# A minibinder against an antibiotic biosynthesis monooxygenase

Our target is an antibiotic biosynthesis monooxygenase from Streptomycetaceae: MAEPLYRVTLRMAIQPGMEKEFEEAWLAGAARIADNPGNTGQELSRGEGDGAYHIVSDWVSKEAFLAYERSTGHQEHRRSLAPYRSAGEMTTMRMLYRLAGKGGAE

We start from this 87-residue minibinder: MMTKKEKKKKNKKIAKKALKILEEEEDKLEEDIELFYKVYFGAESIVKSGVLKKKTAKKLKKALEEFPETGNTEKLKEALEEVLKEN

Structure prediction before any mutation:
């Protein structure tokens, strides 16, 4: 039986006027995360209603995420993002189903 | 827009919740990442509220910077207790 994929979401309010700097900082650290063999994807999105930012990162397992979370590289990335955020909330999930839709095919 | 008084009241509510977690569920923080970050982001919001006395803000900020790297809850508990004493 395959283990369920693990999803981590982080909702953040960004200090007004620092949105561009935050986006650049997140993107600058994203390659290190993408190079981790446990990571299966990342997204940065901005809410249409309140303008809050949402990071989604997907992992092959909780254990793979925890190993990254403890790494020196993650601690550096977390520190680089902290100046921009005024509030944050993390939610973690087991991904039960992931279904492709026609709009995602190339 | 929140007033200074409303921010202080909110800060104390957040500090009490964070302290309860640190005192009663410390053993879960290594594995329960949601719980870990509930404490971390709660304390961060208190620092960033801008209404703490200078000495308290410095203590809480330092404890917050060290907490994710060391896992040491004692300095964070002490700083949060000082937040509760402000009024």
């Amino acid at each position: 039986m395959a283990e369920p994929l693990y999803r981590v979401t982080l909702r953040m309010a960004i200090q007004p006027g620092m949105e561009k700097e935050f986006e650049e900082a997140w993107l600058a650290g994203a390659a290190r995360i993408a190079d981790n063999p446990g990571n299966t994807g990342q997204e940065l999105s901005r809410g249409e209603g309140d303008g809050a930012y949402h990071i989604v990162s997907d992992w092959v397992s909780k254990e793979a995420f925890l190993a990254y979370e403890r790494s020196t590289g993650h601690q550096e990335h977390r520190r680089s993002l902290a100046p921009y955020r005024s509030a944050g909330e993390m939610t973690t999930m087991r991904m039960l189903y992931r279904l492709a839709g026609k709009g995602g095919a190339e | 827009m929140m007033t200074k008084k409303e921010k202080k009241k909110k800060n104390k509510k957040i500090a009490k919740k964070a302290l309860k977690i640190l005192e009663e569920e410390e053993d879960k923080l290594e594995e329960d990442i949601e719980l870990f970050y509930k404490v971390y982001f709660g304390a961060e919001s208190i620092v960033k509220s801008g209404v703490l006395k200078k000495k308290t803000a410095k203590k809480l900020k330092k404890a917050l910077e060290e907490f994710p790297e060391t896992g040491n809850t004692e300095k964070l508990k002490e700083a949060l207790e000082e937040v509760l004493k402000e009024n």

The site combines a helical face of the target, from Lys62 to Pro83, with strand residues that include Leu10 and Gly88 to Thr92. It presents hydrophobic patches, the acidic Glu69, and the basic Arg78, Arg79 and Arg85. The binder lays its second helix across this surface, with further contacts from its first and third.

Every structure and binding effect we discuss is a model's prediction, and none is an experimental finding. Each trial makes substitutions in the working design, the best binder so far, and is compared with it.

## Around the target's Arg85

Trial 1, Glu44Tyr/Lys48Glu in the second helix, is predicted to weaken binding. The binder's Glu44 forms a salt bridge with the target's Arg85, while tyrosine turns to the target's Ala82. At position 48, hydrogen bonds to the backbone of the target's Ala82 and Arg85 give way to contacts with its Gln15 and Ser86. The lost charge pair is a plausible cost, though either substitution could be responsible.

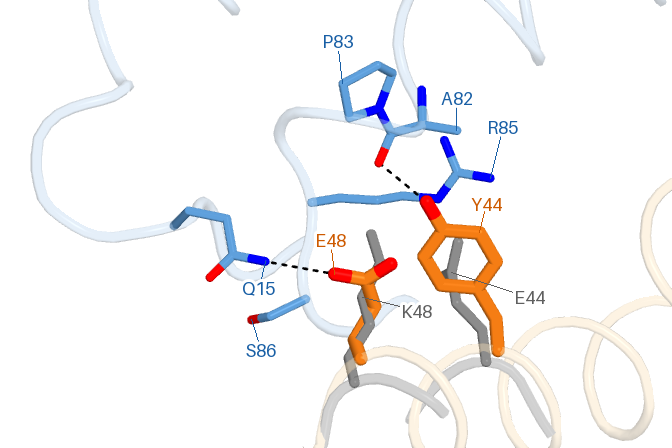
Lys48Glu and Glu44Tyr near the target's Gln15, Ala82 and Arg85, with old side chains gray, new ones orange and target residues blue. Only one of the repeated predictions is pictured each time, with dashes for its possible hydrogen bonds; the description keeps to bonds found in a majority of the models.

Trial 2 makes Glu44Arg alone, and predicted affinity decreases sharply. Arginine hydrogen-bonds to the target's backbone at Ala82 and Arg85, but it replaces the salt bridge with a positive charge beside another. We can infer that this spot prefers an acid.

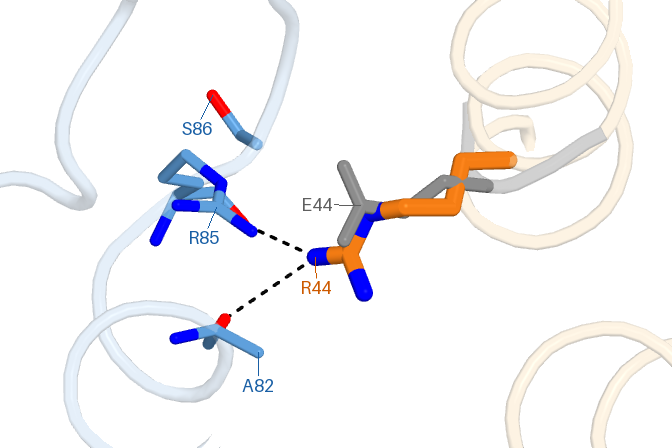
Glu44Arg beside the target's Ala82, Arg85 and Ser86.

In trial 3, Glu44Trp/Glu69Trp scores far below the working design. The binder's Trp44 only grazes the target's Ala82. Its Trp69, in the third helix, rests on the target's Thr72 and Gln75, hydrogen-bonding to the latter. Salt bridges to the target's Arg85 and Arg79 are gone, and bulky rings apparently do not make up for them.

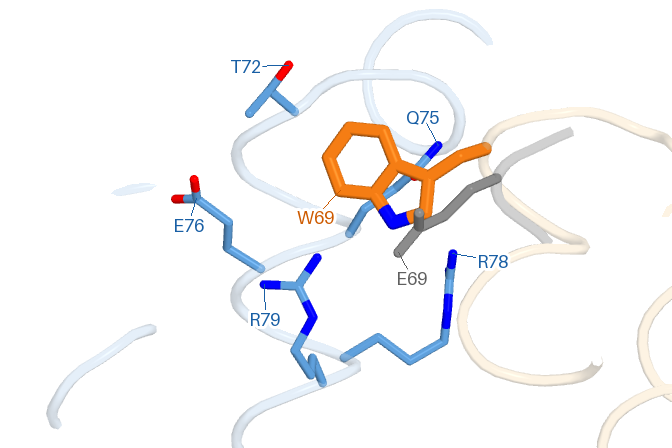
Glu69Trp near the target's Thr72, Gln75 and Arg79.

Trial 4, Tyr40Asp/Ser45His/Lys48Gln, ranks far worse. Along the second helix, Asp40 turns a hydrogen bond with the target's Arg78 into a salt bridge, and His45 bonds to the backbone of the target's Ser86. However, the binder's Gln48 loses the lysine's backbone hydrogen bonds, and its Pro68 comes off the target's Arg78. New polar contacts do not guarantee a better design.

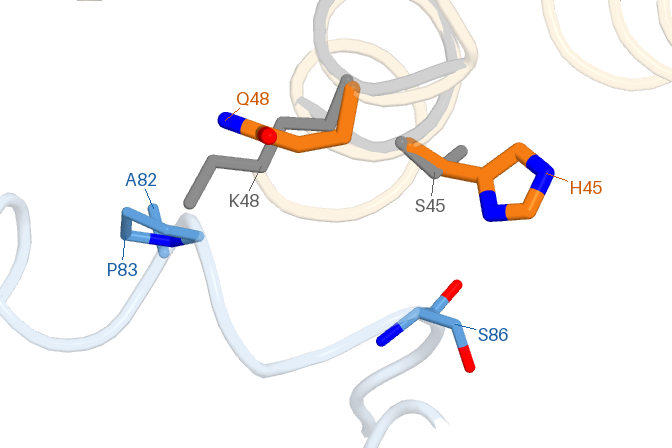
Lys48Gln and Ser45His near the target's Ala82, Pro83 and Ser86, with the old binder laid onto the new pose.

## The second helix and the binder's outer surface

With Tyr37Glu/Glu44Asp/Glu69Asp, trial 5 underperforms badly in silico. The binder's Tyr37 packs against the target's Met90 and Glu69 and hydrogen-bonds to that glutamate. Its replacement pairs with the target's Arg78 but puts acid next to acid. Both shorter aspartates keep their salt bridges, so suspicion falls on position 37, though it is not tested alone.

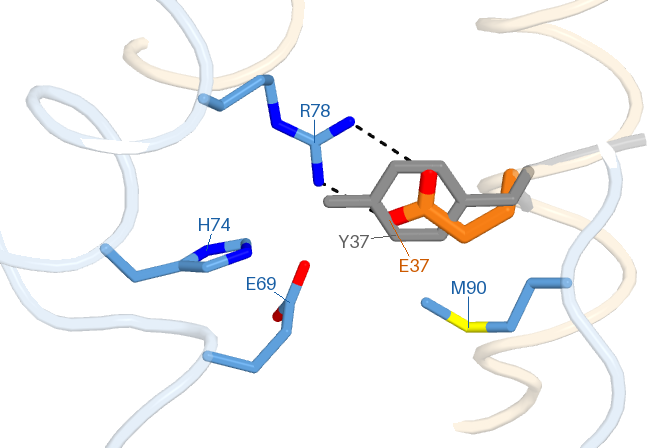
Tyr37Glu among the target's Glu69, His74, Arg78 and Met90.

Trial 6, Glu81Lys, leaves predicted affinity about the same, and we do not keep it. Neither side chain at this fourth-helix position makes steady contact with the target, which probably explains the indifference.

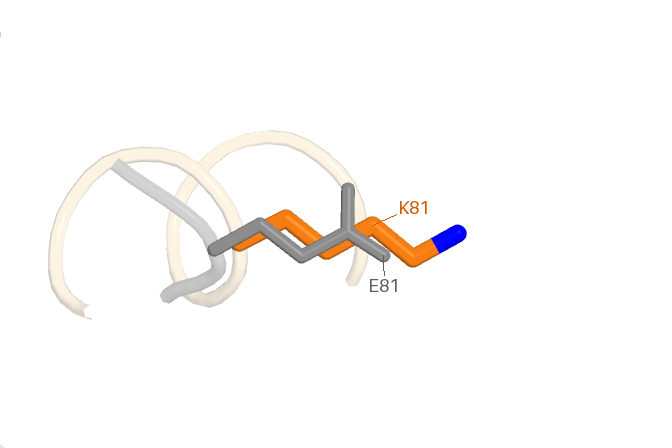
Glu81Lys, with no target residue close enough to draw.

For trial 7, Tyr37Leu/Phe41Gly/Glu69Asn ranks far worse. The model no longer places the binder with confidence, so we can read only the old contacts. The binder's Phe41 lies against the target's Leu10, Arg85, Gly88 and Glu89, and glycine offers no side chain for that patch while also destabilizing helices. The other substitutions remove a hydrogen-bonding ring and a charge, and may contribute too.

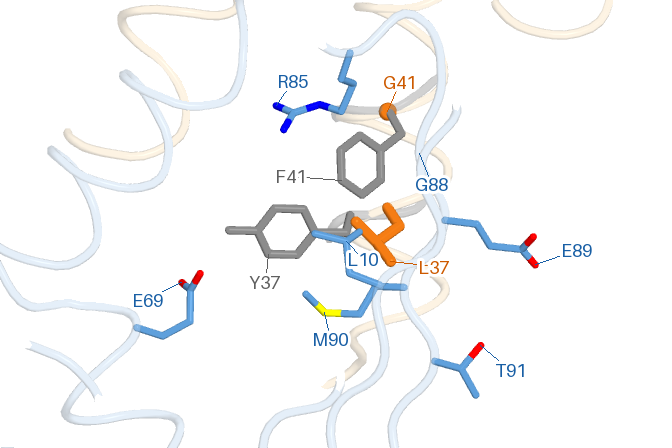
Tyr37Leu and Phe41Gly near the target's Leu10, Glu69, Arg85 and Met90, with the variant laid onto the earlier design's pose.

Trial 8, Glu34Phe, is predicted to weaken binding. Early in the second helix, the glutamate packs against the target's Thr91 and Thr92 and hydrogen-bonds to Thr92, including its backbone. Phenylalanine merely brushes the target's Met90, suggesting that this strand needs a polar partner.

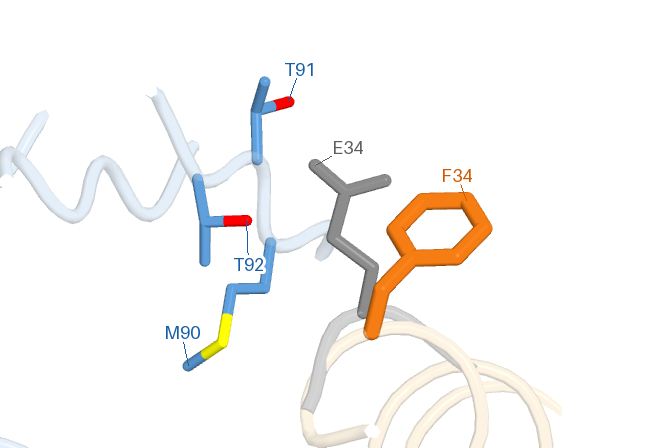
Glu34Phe beside the target's Met90, Thr91 and Thr92.

Trial 9, Phe36Arg, is predicted to strengthen binding and gives us a new working design. Phenylalanine has no steady contact from this second-helix position, whereas arginine forms a salt bridge with the target's Glu69. That pairing likely drives the gain. Elsewhere, the binder's Glu31 gains a salt bridge to the target's Lys62, and the binder's own Glu69 loses its bridge to the target's Arg79.

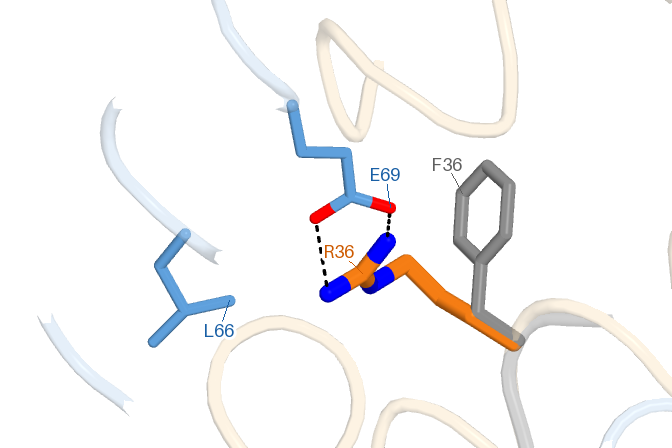
Phe36Arg near the target's Leu66 and Glu69.

## The third helix and the target's helical face

In trial 10, Lys62Glu scores about level and is set aside. This position in the binder's third helix has no steady target contact with either charge.

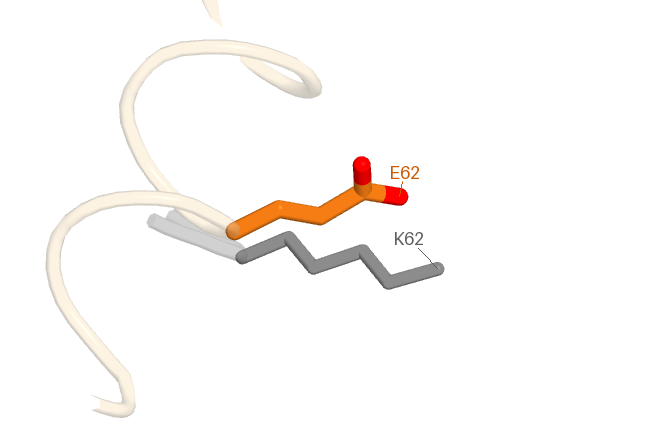
The binder's Lys62Glu, with no target residue within drawing range.

Trial 11, Ala57Lys/Lys61Glu/Pro68Ala, outperforms the working design in silico, and all three substitutions carry forward. Binder positions 57 and 61 stay clear of the target, and Ala68 packs against the target's Arg78 as proline did. The binder's Glu65 now forms salt bridges with the target's Arg78 and Arg79, and the binder's Glu69 regains Arg79, although its Glu34 and Tyr40 give up some contacts. Removing a proline may let the third helix settle, but we cannot divide the credit.

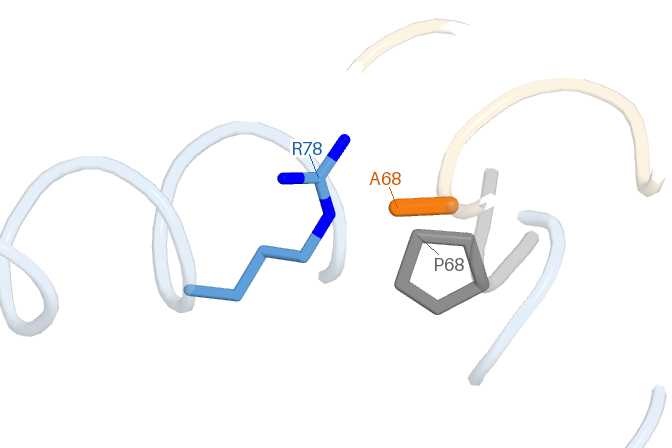
Pro68Ala against the target's Arg78.

Trial 12, Ile33Phe/Phe41Leu/Glu69Asp, ranks worse. The binder's Ile33 nestles against the target's Tyr6, Lys62, Phe65, Leu66 and Thr92; phenylalanine keeps most of this but trades Thr92 for the target's Glu69. The binder's Leu41 falls short of the target's Leu10, while its Asp69 pairs with both Arg78 and Arg79 on the target. Poorer hydrophobic fit may outweigh the added charge pairing.

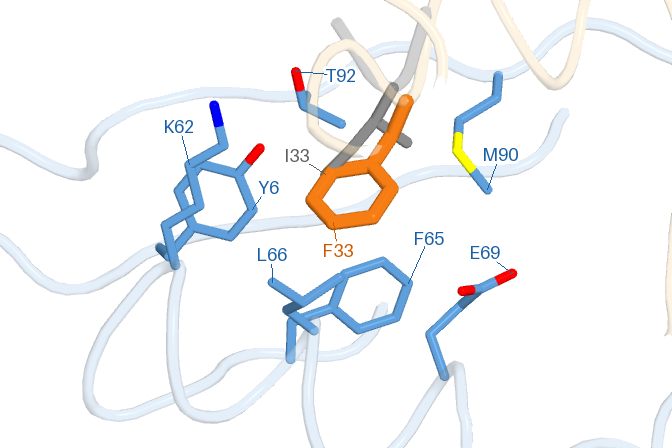
Ile33Phe among the target's Tyr6, Phe65, Leu66 and Thr92.

With Ile33Tyr/Arg36Glu in trial 13, predicted affinity decreases. Tyrosine, like phenylalanine, loses touch with the target's Thr92. The binder's Glu36 replaces the salt bridge to the target's Glu69 with likely repulsion, consistent with trial 9.

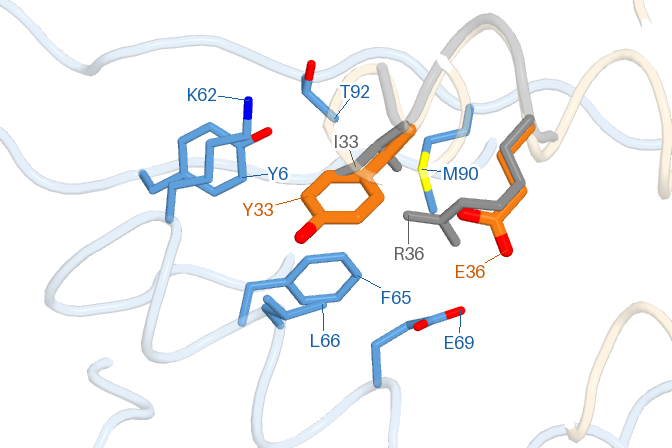
Ile33Tyr and Arg36Glu near the target's Phe65, Leu66, Glu69 and Thr92.

Trial 14, Glu31Gln/Glu69Arg, ranks about the same and is not adopted. In the first helix, Gln31 keeps a backbone hydrogen bond to the target's Lys62 but loses the salt bridge. The binder's Arg69 packs against the target's Gln75 and faces a like charge at Arg79, where glutamate had paired. The contacts do not explain the tolerance, but these salt bridges seem dispensable.

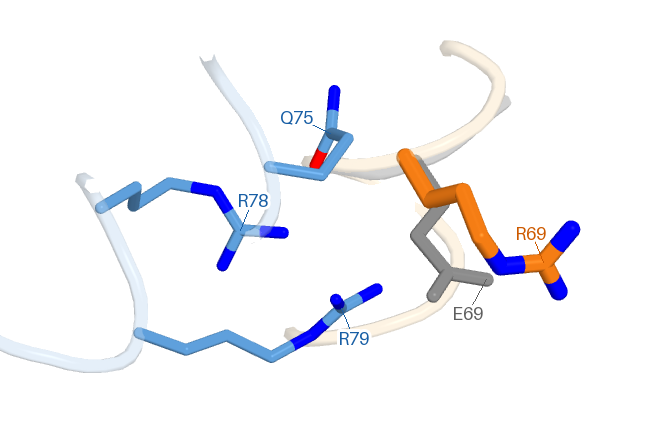
The binder's Glu69Arg near the target's Gln75, Arg78 and Arg79.

Trial 15, Glu65Gln, scores below the working design. Glutamine is similar in size to glutamate, yet it loses the salt bridges to the target's Arg78 and Arg79 and hardly reaches Arg79 at all. The cost probably comes from losing these contacts with nothing in their place.

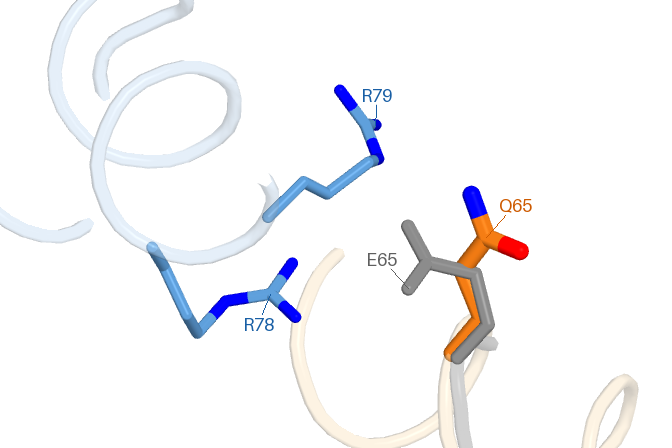
Glu65Gln beside the target's Arg78 and Arg79.

In trial 16, Lys48Trp/Glu65Phe increases predicted affinity and becomes the working design. The binder's Lys48 had been hydrogen-bonding to the target's backbone, but close to the positive Arg85. Tryptophan instead covers the target's Ala82 and Pro83 and makes a backbone hydrogen bond with its Gln15. The binder's Phe65 gives up the salt bridges, as glutamine did, but packs against the target's Arg79 and Ala82. Burying this nonpolar surface plausibly pays for the lost polar contacts, though neither ring is tested alone.

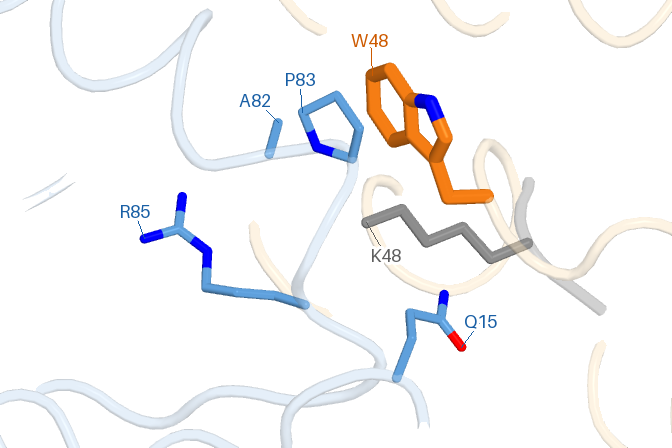
Lys48Trp near the target's Gln15, Ala82, Pro83 and Arg85.

## Across the interface

Trial 17, Glu31Arg/Ala68Pro, ranks far worse. The binder's Glu31 by now only skims the target's Lys62, and arginine makes no steady contact. Proline loosens the packing against the target's Arg78, while the binder's Ile33 shifts and its Arg36 loses the salt bridge to the target's Glu69. A distorted third helix would fit trial 11, although the added positive charge may also matter.

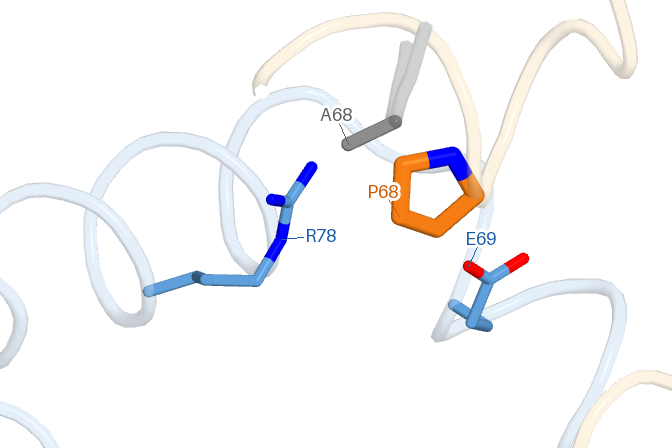
Ala68Pro near the target's Glu69 and Arg78.

Trial 18, Tyr40His/Phe41Leu/Glu44Gln, scores far below the working design. No reliable pose emerges. The substitutions alter the ring lying on the target's Arg78, the ring reaching its Leu10, and the acid paired with its Arg85, so the second helix may lose too much support at once.

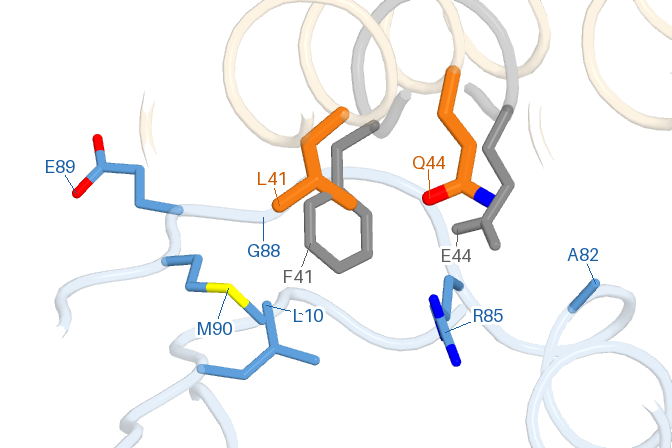
Phe41Leu and Glu44Gln near the target's Leu10, Ala82 and Arg85.

Trial 19, Glu34Asn, is predicted to weaken binding. Asparagine is polar but shorter, and it loses the packing on the target's Thr91 and the hydrogen bond to the Thr92 backbone. Alongside trial 8, this suggests that position 34 needs reach as well as polarity.

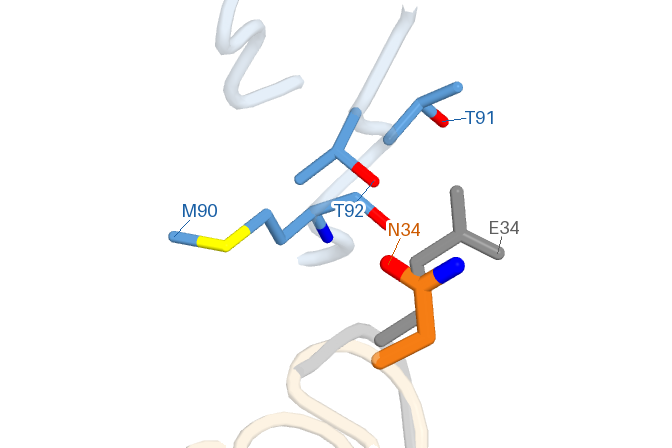
Glu34Asn beside the target's Met90, Thr91 and Thr92.

## What this target wants

The best design comes from trial 16 and carries Phe36Arg/Lys48Trp/Ala57Lys/Lys61Glu/Glu65Phe/Pro68Ala. It ranks far better than the start, with a confidently predicted interface: MMTKKEKKKKNKKIAKKALKILEEEEDKLEEDIELRYKVYFGAESIVWSGVLKKKTKKKLEKALFEFAETGNTEKLKEALEEVLKEN

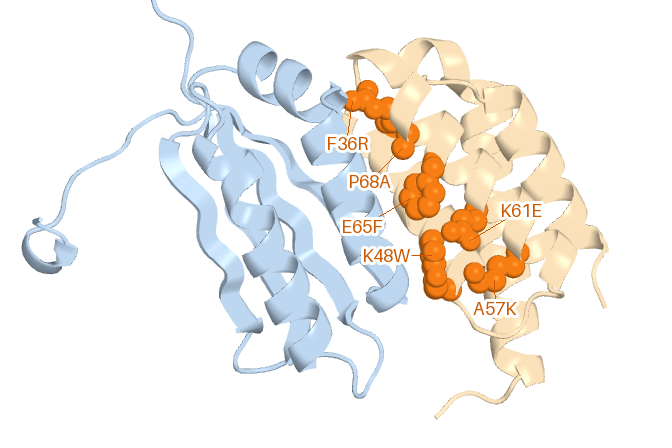
The final complex, target pale blue and binder pale orange, with side chains that differ from the start as orange spheres.

The predictions favor a second helix that mixes close packing with well-placed charges. For packing, they favor the binder's Ile33 against the target's Phe65, Leu66 and Thr92, Tyr37 against the target's Glu69 and Met90, Tyr40 on its Arg78, and Phe41 reaching its Leu10. Support for these comes from combined substitutions. Single substitutions more directly favor glutamate at 34 for the target's Thr92 backbone, arginine at 36 for its Glu69, and glutamate at 44 for its Arg85.

Around that core, the predictions favor aromatic rings at binder positions 48 and 65, together covering the target's Arg79, Ala82 and Pro83, and a helix-friendly alanine at 68. Charge appears to matter less at binder positions 62, 69 and 81. The predictions discourage like charges at 36, 37 and 44, smaller side chains at 41, proline at 68, and giving up a salt bridge without gaining a useful contact in return.